Client: The target is a plasmid replication/relaxation protein, and the site spans strands and their neighbouring helices and loops.

Target sequence: MSSKKEIRRHREMTILSKLDKMGVLSRSQLQKIVGVQNVRTMNDILSSMGTYLNHTRMMENVYYLSKQGREYIGSTTIIKKTSQLEHKIMRNDMFIYYDYPTTWEQEKPFTITDGKTKEKTKIIADAFFTMDNAHYFIEVDCQQKMIANYRKIDQYIKLFPAYEKKFNVGCVLVFYTNSEFRQKKLLQYAEKNGLTIGVLSRRDLE

Starting minibinder: MDVIEADVDVDLSSLRPPARFYAGDDAYLLYAFVVDLDGERYFGFLPVRADGRPSAPGVTRRRRGRRRIYRLRARLRRLS

Predicted complex (target, then binder):
């Protein structure tokens, strides 16, 4: 068995593992994750893995594990073709942008207790990770109504003081949106309500 | 949450890629930082223009070798 064949097998296992963890990845995202610069080379690798991979077309092919792929690596997580693919792809752009944080979690719930009514509500962050003594909360704004985004900001305003006190860390809220118009609106709303946030658009990642 | 204002020096050279946003045509980078003041930890934010210039009149940039140090009067939240 040649070292070239061993390198290819290792890369293929990395692809399968990352697809299990991230759910769905585009060809270009896979290139960044495995360090393959040439598009044709990446397409050849993915094509050779056809038994283990399903794909569908968005702006480019996006990949997720087939039944055989899941069985091969011992995964029980199923991604359906019709699930929120664009939302997951955008979320995974944030994973890459922040340099593959090892603390990355997806769909992470947090409990908010209202100080007046004592009611408990939950907010689910699209992603969460830790970096430089700060905890990052990622919200992907794909096709939501802006009032839903504003409600999320209001919830984080309630969550963060208690969270920072409990865990002795600072909290950073970052929205990732597909529209510079929505980016400006999110920044304006957060500033009006006294919360400093980050907002990235797709253009900021290019 | 206790909020104070204090003069701080923030070294951006050791900080990882920040959140980005736009104000008008200008791009800004948002850095999150922690400082120790009188035995207490505090958390704050520093926006900087994407070209590295200070984002506001009260922020001054100081170069010390390869370090990018910004002095500002920051609004800080106390961490317990």
């Amino acid at each position: 068995m040649s070292s070239k064949k061993e390198i290819r097998r290792h890369r293929e296992m990395t692809i399968l593992s990352k697809l299990d963890k991230m759910g769905v990845l585009s060809r270009s995202q896979l290139q960044k994750i495995v360090g393959v610069q040439n598009v044709r080379t990446m397409n050849d690798i993915l094509s050779s893995m056809g038994t283990y991979l399903n794909h569908t077309r968005m702006m480019e092919n996006v990949y997720y594990l087939s039944k055989q792929g899941r069985e091969y690596i011992g995964s029980t997580t199923i991604i359906k073709k019709t699930s929120q693919l664009e939302h997951k792809i955008m979320r995974n752009d944030m994973f890459i942008y922040y340099d593959y944080p090892t603390t990355w979690e997806q769909e992470k719930p947090f409990t908010i207790t209202d100080g007046k009514t004592k009611e408990k509500t939950k907010i689910i962050a699209d992603a969460f990770f830790t970096m430089d003594n700060a905890h990052y909360f990622i919200e992907v704004d794909c096709q939501q109504k802006m009032i839903a985004n504003y409600r999320k900001i209001d919830q984080y305003i309630k969550l963060f003081p208690a969270y920072e006190k409990k865990f002795n860390v600072g909290c950073v809220l970052v929205f990732y949106t597909n529209s510079e118009f929505r980016q400006k609106k999110l920044l304006q709303y957060a500033e009006k309500n006294g919360l400093t946030i980050g907002v990235l658009s797709r253009r900021d990642l290019e | 949450m206790d909020v104070i204002e204090a003069d701080v020096d923030v070294d951006l050279s050791s900080l990882r890629p920040p959140a980005r946003f736009y104000a008008g045509d200008d791009a800004y980078l948002l850095y999150a930082f922690v400082v120790d003041l009188d035995g207490e930890r505090y958390f704050g934010f520093l926006p900087v223009r994407a070209d590295g210039r200070p984002s506001a009149p009260g922020v001054t940039r100081r170069r010390r070798g390869r370090r990018r140090i910004y002095r500002l009067r920051a609004r800080l939240r106390r961490l317990s």

How do they meet?

Consultant: All structures and binding outcomes here are computed, not measured. The binder's strands set Phe21 against target Leu187, Phe43 against target Gly170 and Cys171, and Phe45 against target Val172 and Thr196. Binder Arg16 and Arg77 form salt bridges with target Asp99 and Glu164, respectively.

Client: With that as the baseline, what about tryptophan in place of binder Phe21 and isoleucine in place of Phe43?

Consultant: The design ranks far worse. Both strand positions stay hydrophobic but change shape, and no reliable complex emerges to show which edit matters.

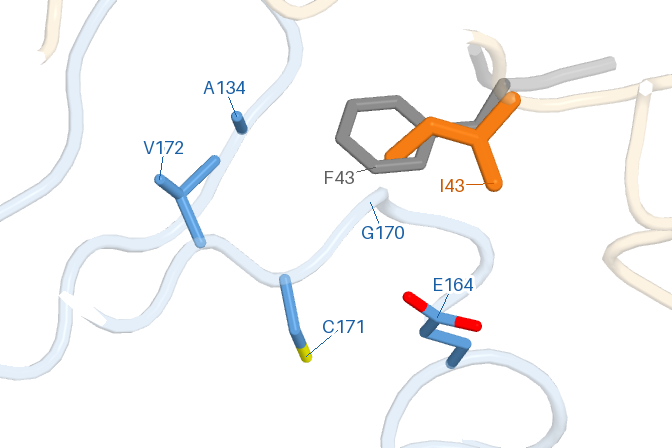
Isoleucine (orange) in place of binder Phe43 (gray), with target Gly170, Cys171 and Val172 in blue. These views use one predicted model apiece and draw its polar contacts as dashes; the text goes by what most predictions agree on, which may be fewer bonds.

Client: And leucine in place of both Arg16 and Ala32, with tyrosine in place of Phe43?

Consultant: Predicted binding is much weaker. Leucine cannot keep Arg16's salt bridge, and a larger residue at binder position 32 might crowd target Tyr136 and Val172, but the pose is too uncertain to tell.

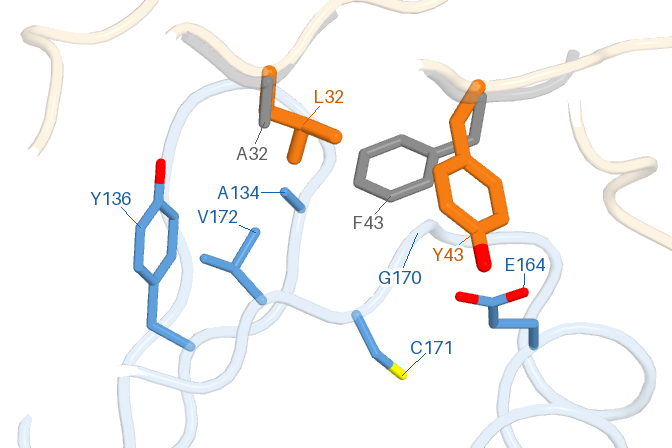
Tyrosine in place of Phe43 and leucine in place of Ala32, overlaid on the earlier pose beside target Tyr136, Cys171 and Val172.

Client: What about valine in place of Phe43, and methionine in place of both Phe45 and Arg77?

Consultant: This is a far poorer predicted binder. It gives up two aromatic rings and the charge facing target Glu164, and the model cannot place it with confidence.

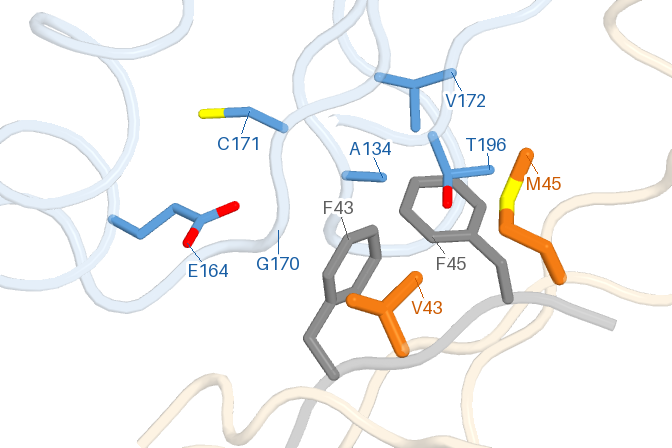
Valine in place of Phe43 and methionine in place of Phe45, with target Cys171, Val172 and Thr196.

Client: Alanine in place of Pro18, leucine in place of Phe45 and serine in place of Pro47?

Consultant: That ranks far better and becomes the baseline. Pro18 only grazes target Tyr97, whereas Ala18 makes a backbone hydrogen bond to target Tyr98 and rests against Tyr136. Binder Arg20 gains a backbone bond to target Tyr97. Proline lacks an amide hydrogen, so replacing it plausibly frees this strand to bond, though no edit is isolated. Leu45 retains contact with target Thr196, which Ser47 just brushes.

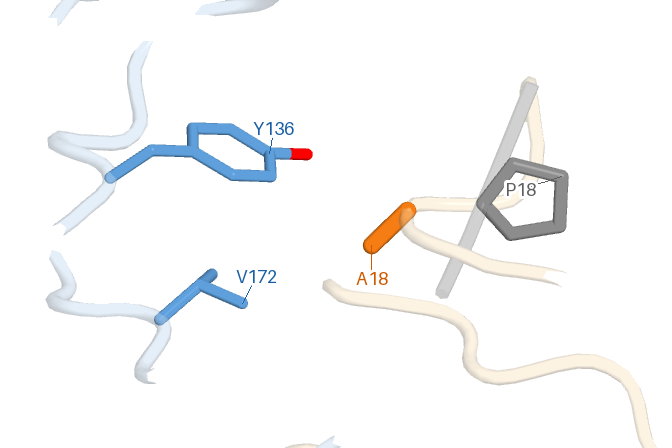
Alanine in place of Pro18, with target Tyr136 and Val172.

Client: How about histidine in place of Phe21 and valine in place of Arg62?

Consultant: The pair is predicted to be advantageous, and both carry forward. The contacts don't explain why. Phe21 lies against target Leu187 and Gly198 through Leu200, while the more polar His21 only skims that area. Binder Tyr22 loses a backbone bond to target Gln183, and position 62 has no lasting contact either way.

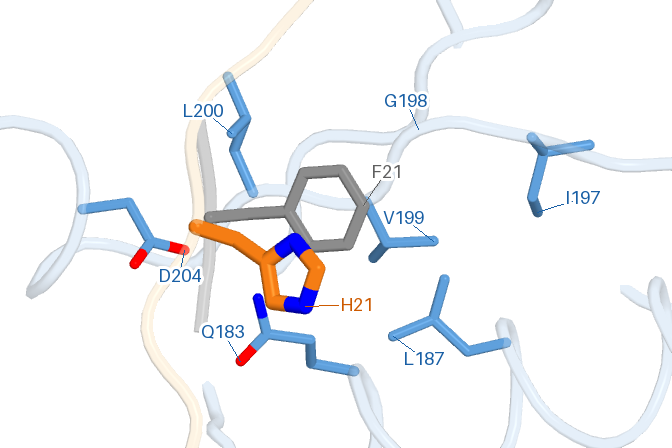
Histidine in place of Phe21, with target Gln183, Leu187 and Leu200.

Client: Tryptophan in place of both Arg20 and Leu79, with arginine in place of Tyr22?

Consultant: By the model, this is much less likely to bind. Arg22 gains a salt bridge to target Asp204, but the backbone bonds from binder positions 20 and 24 to target Tyr97 and Arg203 disappear. Trp79 also lacks leucine's contact with target Glu164. These losses may outweigh the new charge pair.

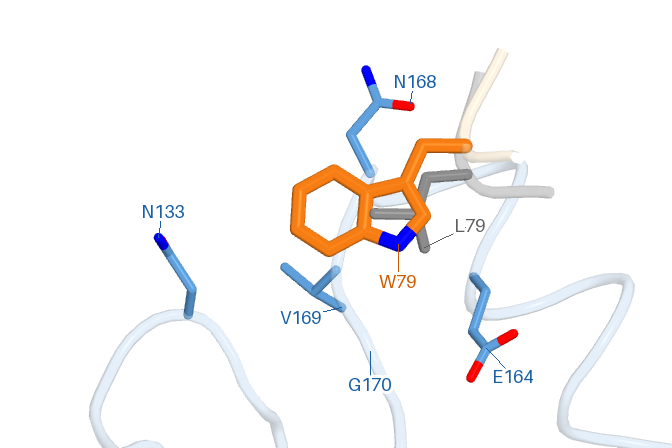
Tryptophan in place of Leu79, with target Glu164, Asn168 and Val169.

Client: What of phenylalanine in place of Arg16, valine in place of Leu30 and tyrosine in place of Arg41?

Consultant: They are predicted to be very damaging. Loop residue 16 trades its salt bridge, now with target Asp132, for packing against target Tyr97 and Tyr98, and binder Arg20 loses its backbone bond. Positions 30 and 41 lose their light contacts. Added hydrophobic packing seems a poor substitute for those polar links.

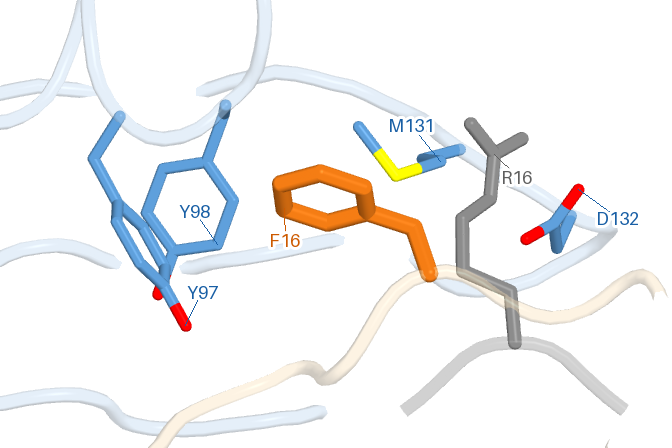
Phenylalanine in place of Arg16, with target Tyr97, Tyr98, Met131 and Asp132.

Client: Isoleucine in place of both Ala19 and Arg77?

Consultant: That design ranks far below the baseline. Ala19 makes only faint contact, while Ile19 reaches target Val174, Gly198 and Leu200. However, Ile77 cannot reproduce arginine's salt bridge to target Glu164 or its hydrogen bond to the Cys171 backbone. Binder Arg16 and Arg75 lose polar links too, which may add to the cost.

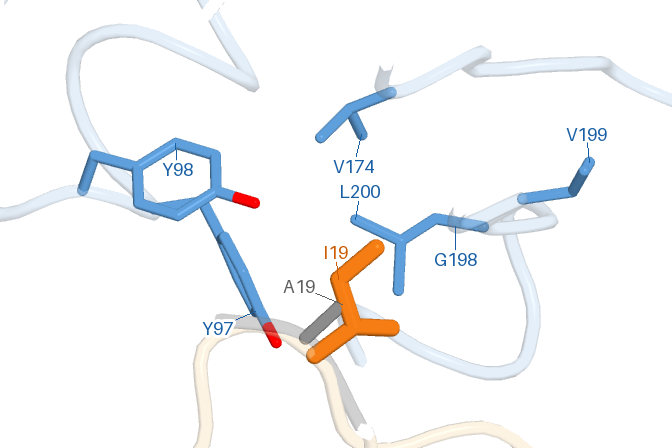
Isoleucine in place of Ala19, with target Val174, Gly198 and Leu200.

Client: And tryptophan in place of both Ala18 and Asp25, with glutamate in place of Arg20?

Consultant: Predicted binding is far weaker. No dependable pose results, so it is only an inference that bulk and reversed charge disturb the strand bonded to target Tyr97 and Tyr98.

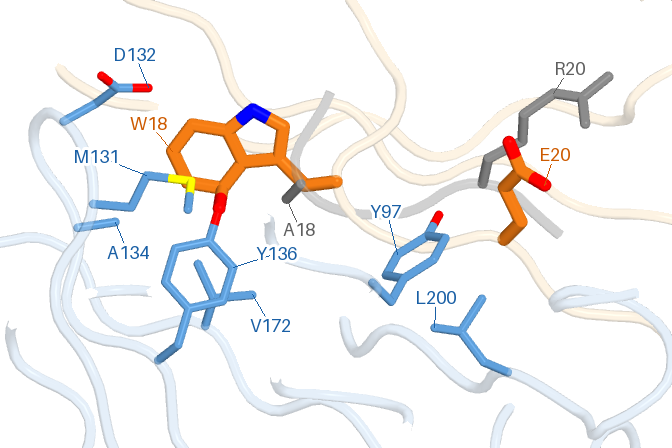
Tryptophan in place of Ala18 and glutamate in place of Arg20, with target Tyr97, Met131 and Tyr136.

Client: Glutamate in place of Arg41, tyrosine in place of Phe43 and lysine in place of Arg75?

Consultant: This ranks worse. Tyr43 hydrogen bonds to the backbone of target Cys171 while binder Arg77 stops doing so, suggesting competition for one partner. The shorter Lys75 loses arginine's bond to the backbone of target Gly194, and Glu41 gives up a slight contact with target Asn168.

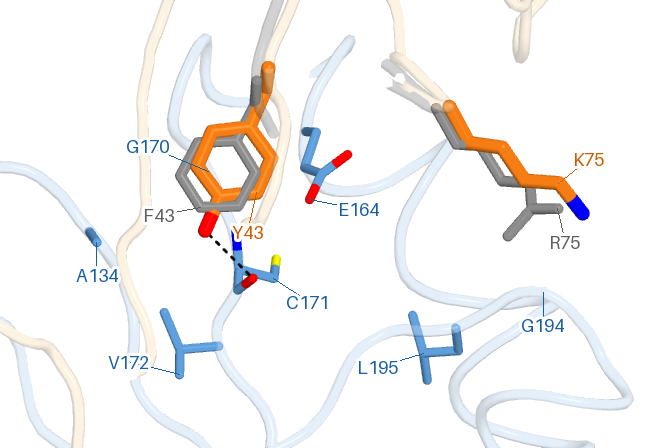
Tyrosine in place of Phe43 and lysine in place of Arg75, with target Glu164, Cys171 and Gly194.

Client: What about phenylalanine in place of His21, leucine in place of Ala23 and tyrosine in place of Ser47?

Consultant: It is a better predicted binder and the new baseline. Phe21 settles against target Leu187, Leu200 and Asp204, which histidine only skims. Two previously idle strand positions join in: Leu23 meets target Leu187, and Tyr47 lies on target Thr196 while hydrogen bonding to the Ile197 backbone. The broader hydrophobic patch probably helps, but the restored phenylalanine cannot be credited alone.

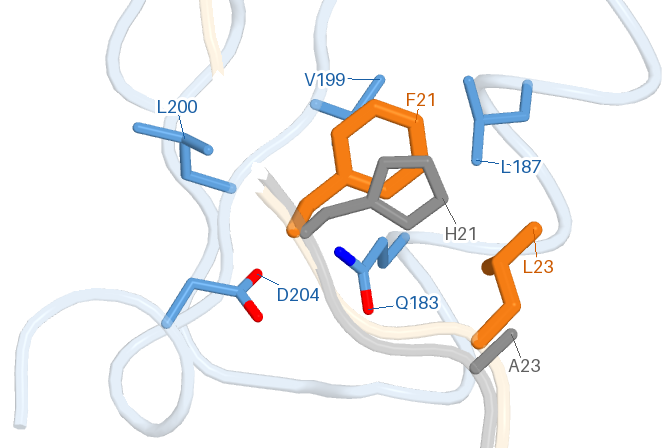
Phenylalanine in place of His21 and leucine in place of Ala23, with target Leu187, Leu200 and Asp204.

Client: Serine in place of Arg16 and arginine in place of Leu23?

Consultant: These edits are predicted to be tolerated, ranking about level, so the baseline stays. Ser16 loses touch with target Met131 and Asp132. Arg23 preserves the contact with target Leu187 and adds a salt bridge to Glu191, so gain and loss may cancel.

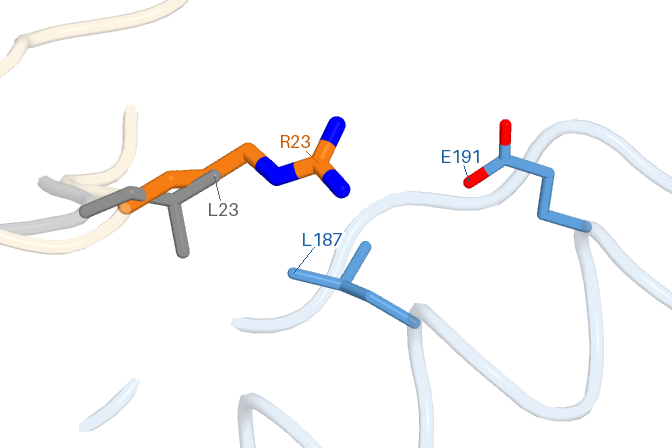
Arginine in place of Leu23, with target Leu187 and Glu191.

Client: Tyrosine in place of Arg20, leucine in place of Arg75 and histidine in place of Leu79?

Consultant: The model makes binding much less likely. Tyr20 keeps the backbone bond to target Tyr97, so that bond does not require arginine. Leu75, with no side-chain donor, loses target Gly194, and His79 keeps target Asn168 and Val169 but loses Glu164. Either loss could contribute.

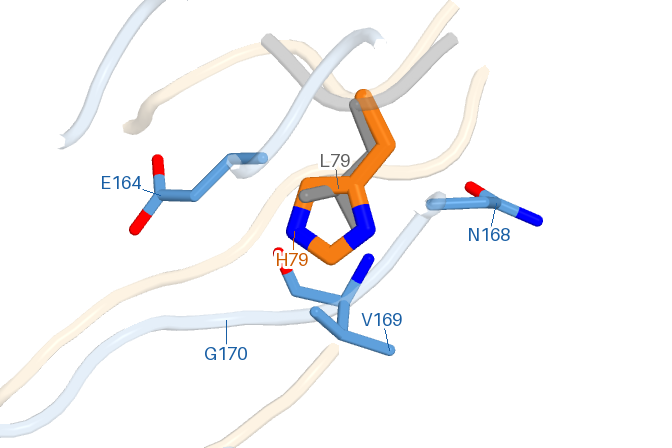
Histidine in place of Leu79, with target Glu164, Asn168 and Val169.

Client: How about leucine in place of Pro17, tryptophan in place of Phe43 and phenylalanine in place of Ser80?

Consultant: Together they rank far worse. The binder shifts, with Trp43 leaving target Cys171 for Asn168 and Val169, perhaps because its ring system is too large. Phe80 loses serine's hydrogen bond to the backbone of target Lys165. Position 17 stays peripheral, but neighbouring Arg16 loses its salt bridge.

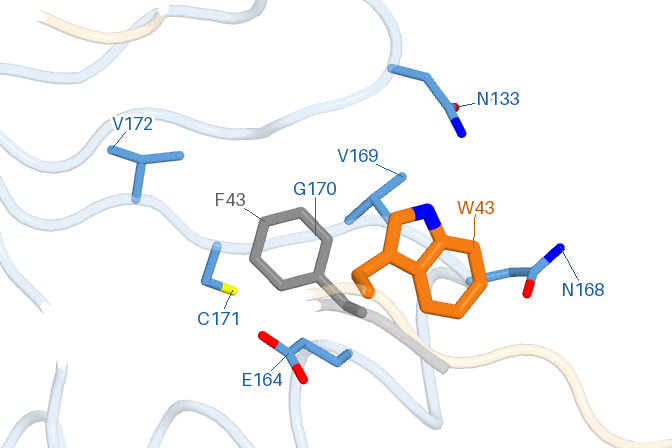
Tryptophan in place of Phe43, with target Asn168, Val169, Gly170 and Cys171.

Client: Valine in place of Phe21 and leucine in place of Phe43?

Consultant: Predicted binding is weaker. Val21 keeps target Leu200 and Asp204 but misses Leu187, as binder Leu23 now does too. Leu43 keeps target Gly170 but misses Cys171. Both smaller side chains seem unable to span what the rings cover.

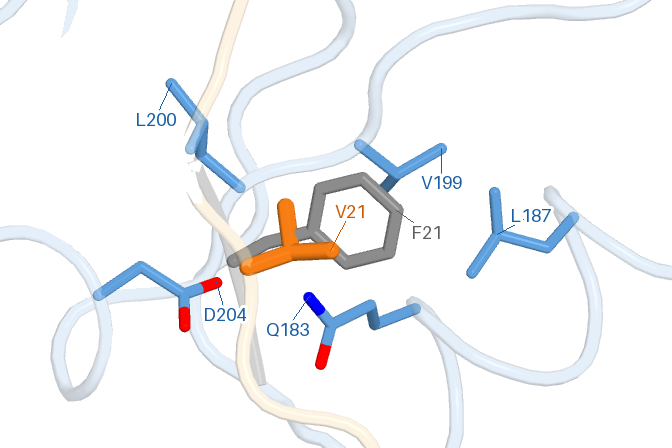
Valine in place of Phe21, with target Leu187, Leu200 and Asp204.

Client: And threonine in place of Ala19, alanine in place of Tyr22 and leucine in place of Phe43?

Consultant: That is a much poorer predicted binder. It has no trustworthy pose. The previous design holds one with Leu43, which casts suspicion on branching at position 19 or removing Tyr22's ring from target Arg203, without separating them.

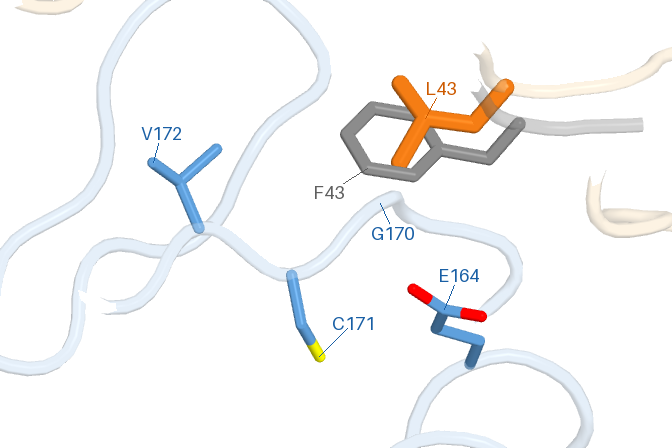
Leucine in place of Phe43, with target Gly170, Cys171 and Val172.

Client: Leucine in place of Phe21, valine in place of Leu46 and glutamate in place of Tyr47?

Consultant: The combination is predicted to be damaging. Leu21 merely brushes the patch phenylalanine covers, and Glu47 loses tyrosine's packing on target Thr196 and its bond to Ile197. Position 46 makes no stable contact before or after, so the lost rings are the likelier cause.

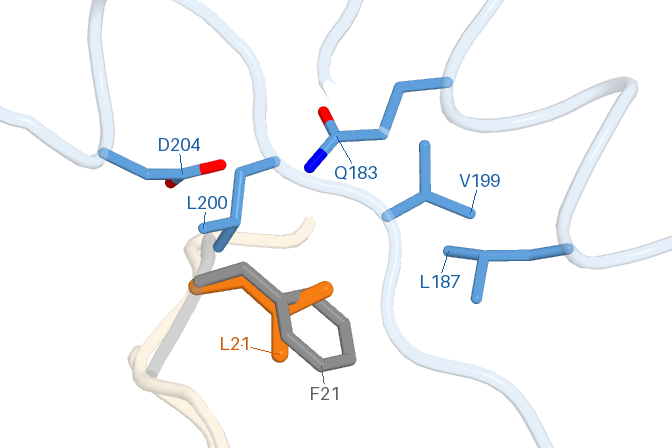
Leucine in place of Phe21, with target Leu187, Leu200 and Asp204.

Client: Which design is best overall?

Consultant: The one carrying Ala18, Leu23, Leu45, Tyr47 and Val62, with Phe21 restored. It ranks far better than the start, and its predicted interface is confident.

Final sequence: MDVIEADVDVDLSSLRPAARFYLGDDAYLLYAFVVDLDGERYFGLLYVRADGRPSAPGVTRVRRGRRRIYRLRARLRRLS

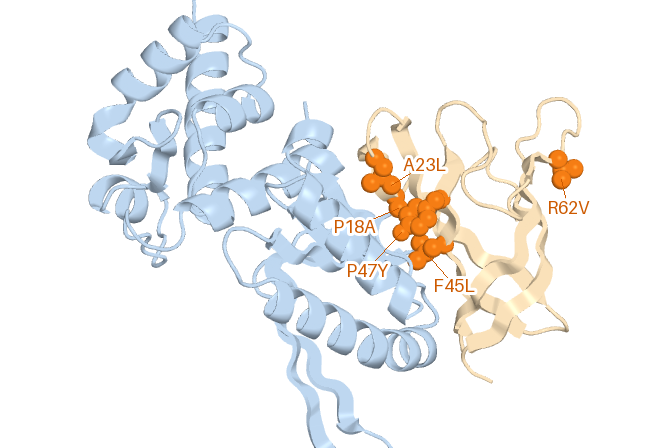
The final complex, with the target pale blue, the binder pale orange and side chains that differ from the start as orange spheres.

Client: So what does this target want from a binder?

Consultant: The predictions favor a binder strand and adjoining loop whose backbone, at positions 18, 20, 22 and 24, bonds to target Tyr98, Tyr97, Asp204 and Arg203, with a small residue such as alanine at 18.

For packing, they favor Phe21 and Leu23 over target Leu187, Phe43 on target Gly170 and Cys171, Leu45 and Tyr47 on target Thr196, and Leu79 beside target Val169. Histidine at 21 and arginine at 23 are also workable in some combinations. Around these, binder Arg16, Arg75 and Arg77 supply long polar reach to target Asp132, Gly194 and Glu164.

Because the edits come in groups, single-position lessons are tentative. Still, the predictions argue against proline at 18, replacing Phe43, aliphatic residues at 21, and trading salt bridges or hydrogen bonds for hydrophobic bulk.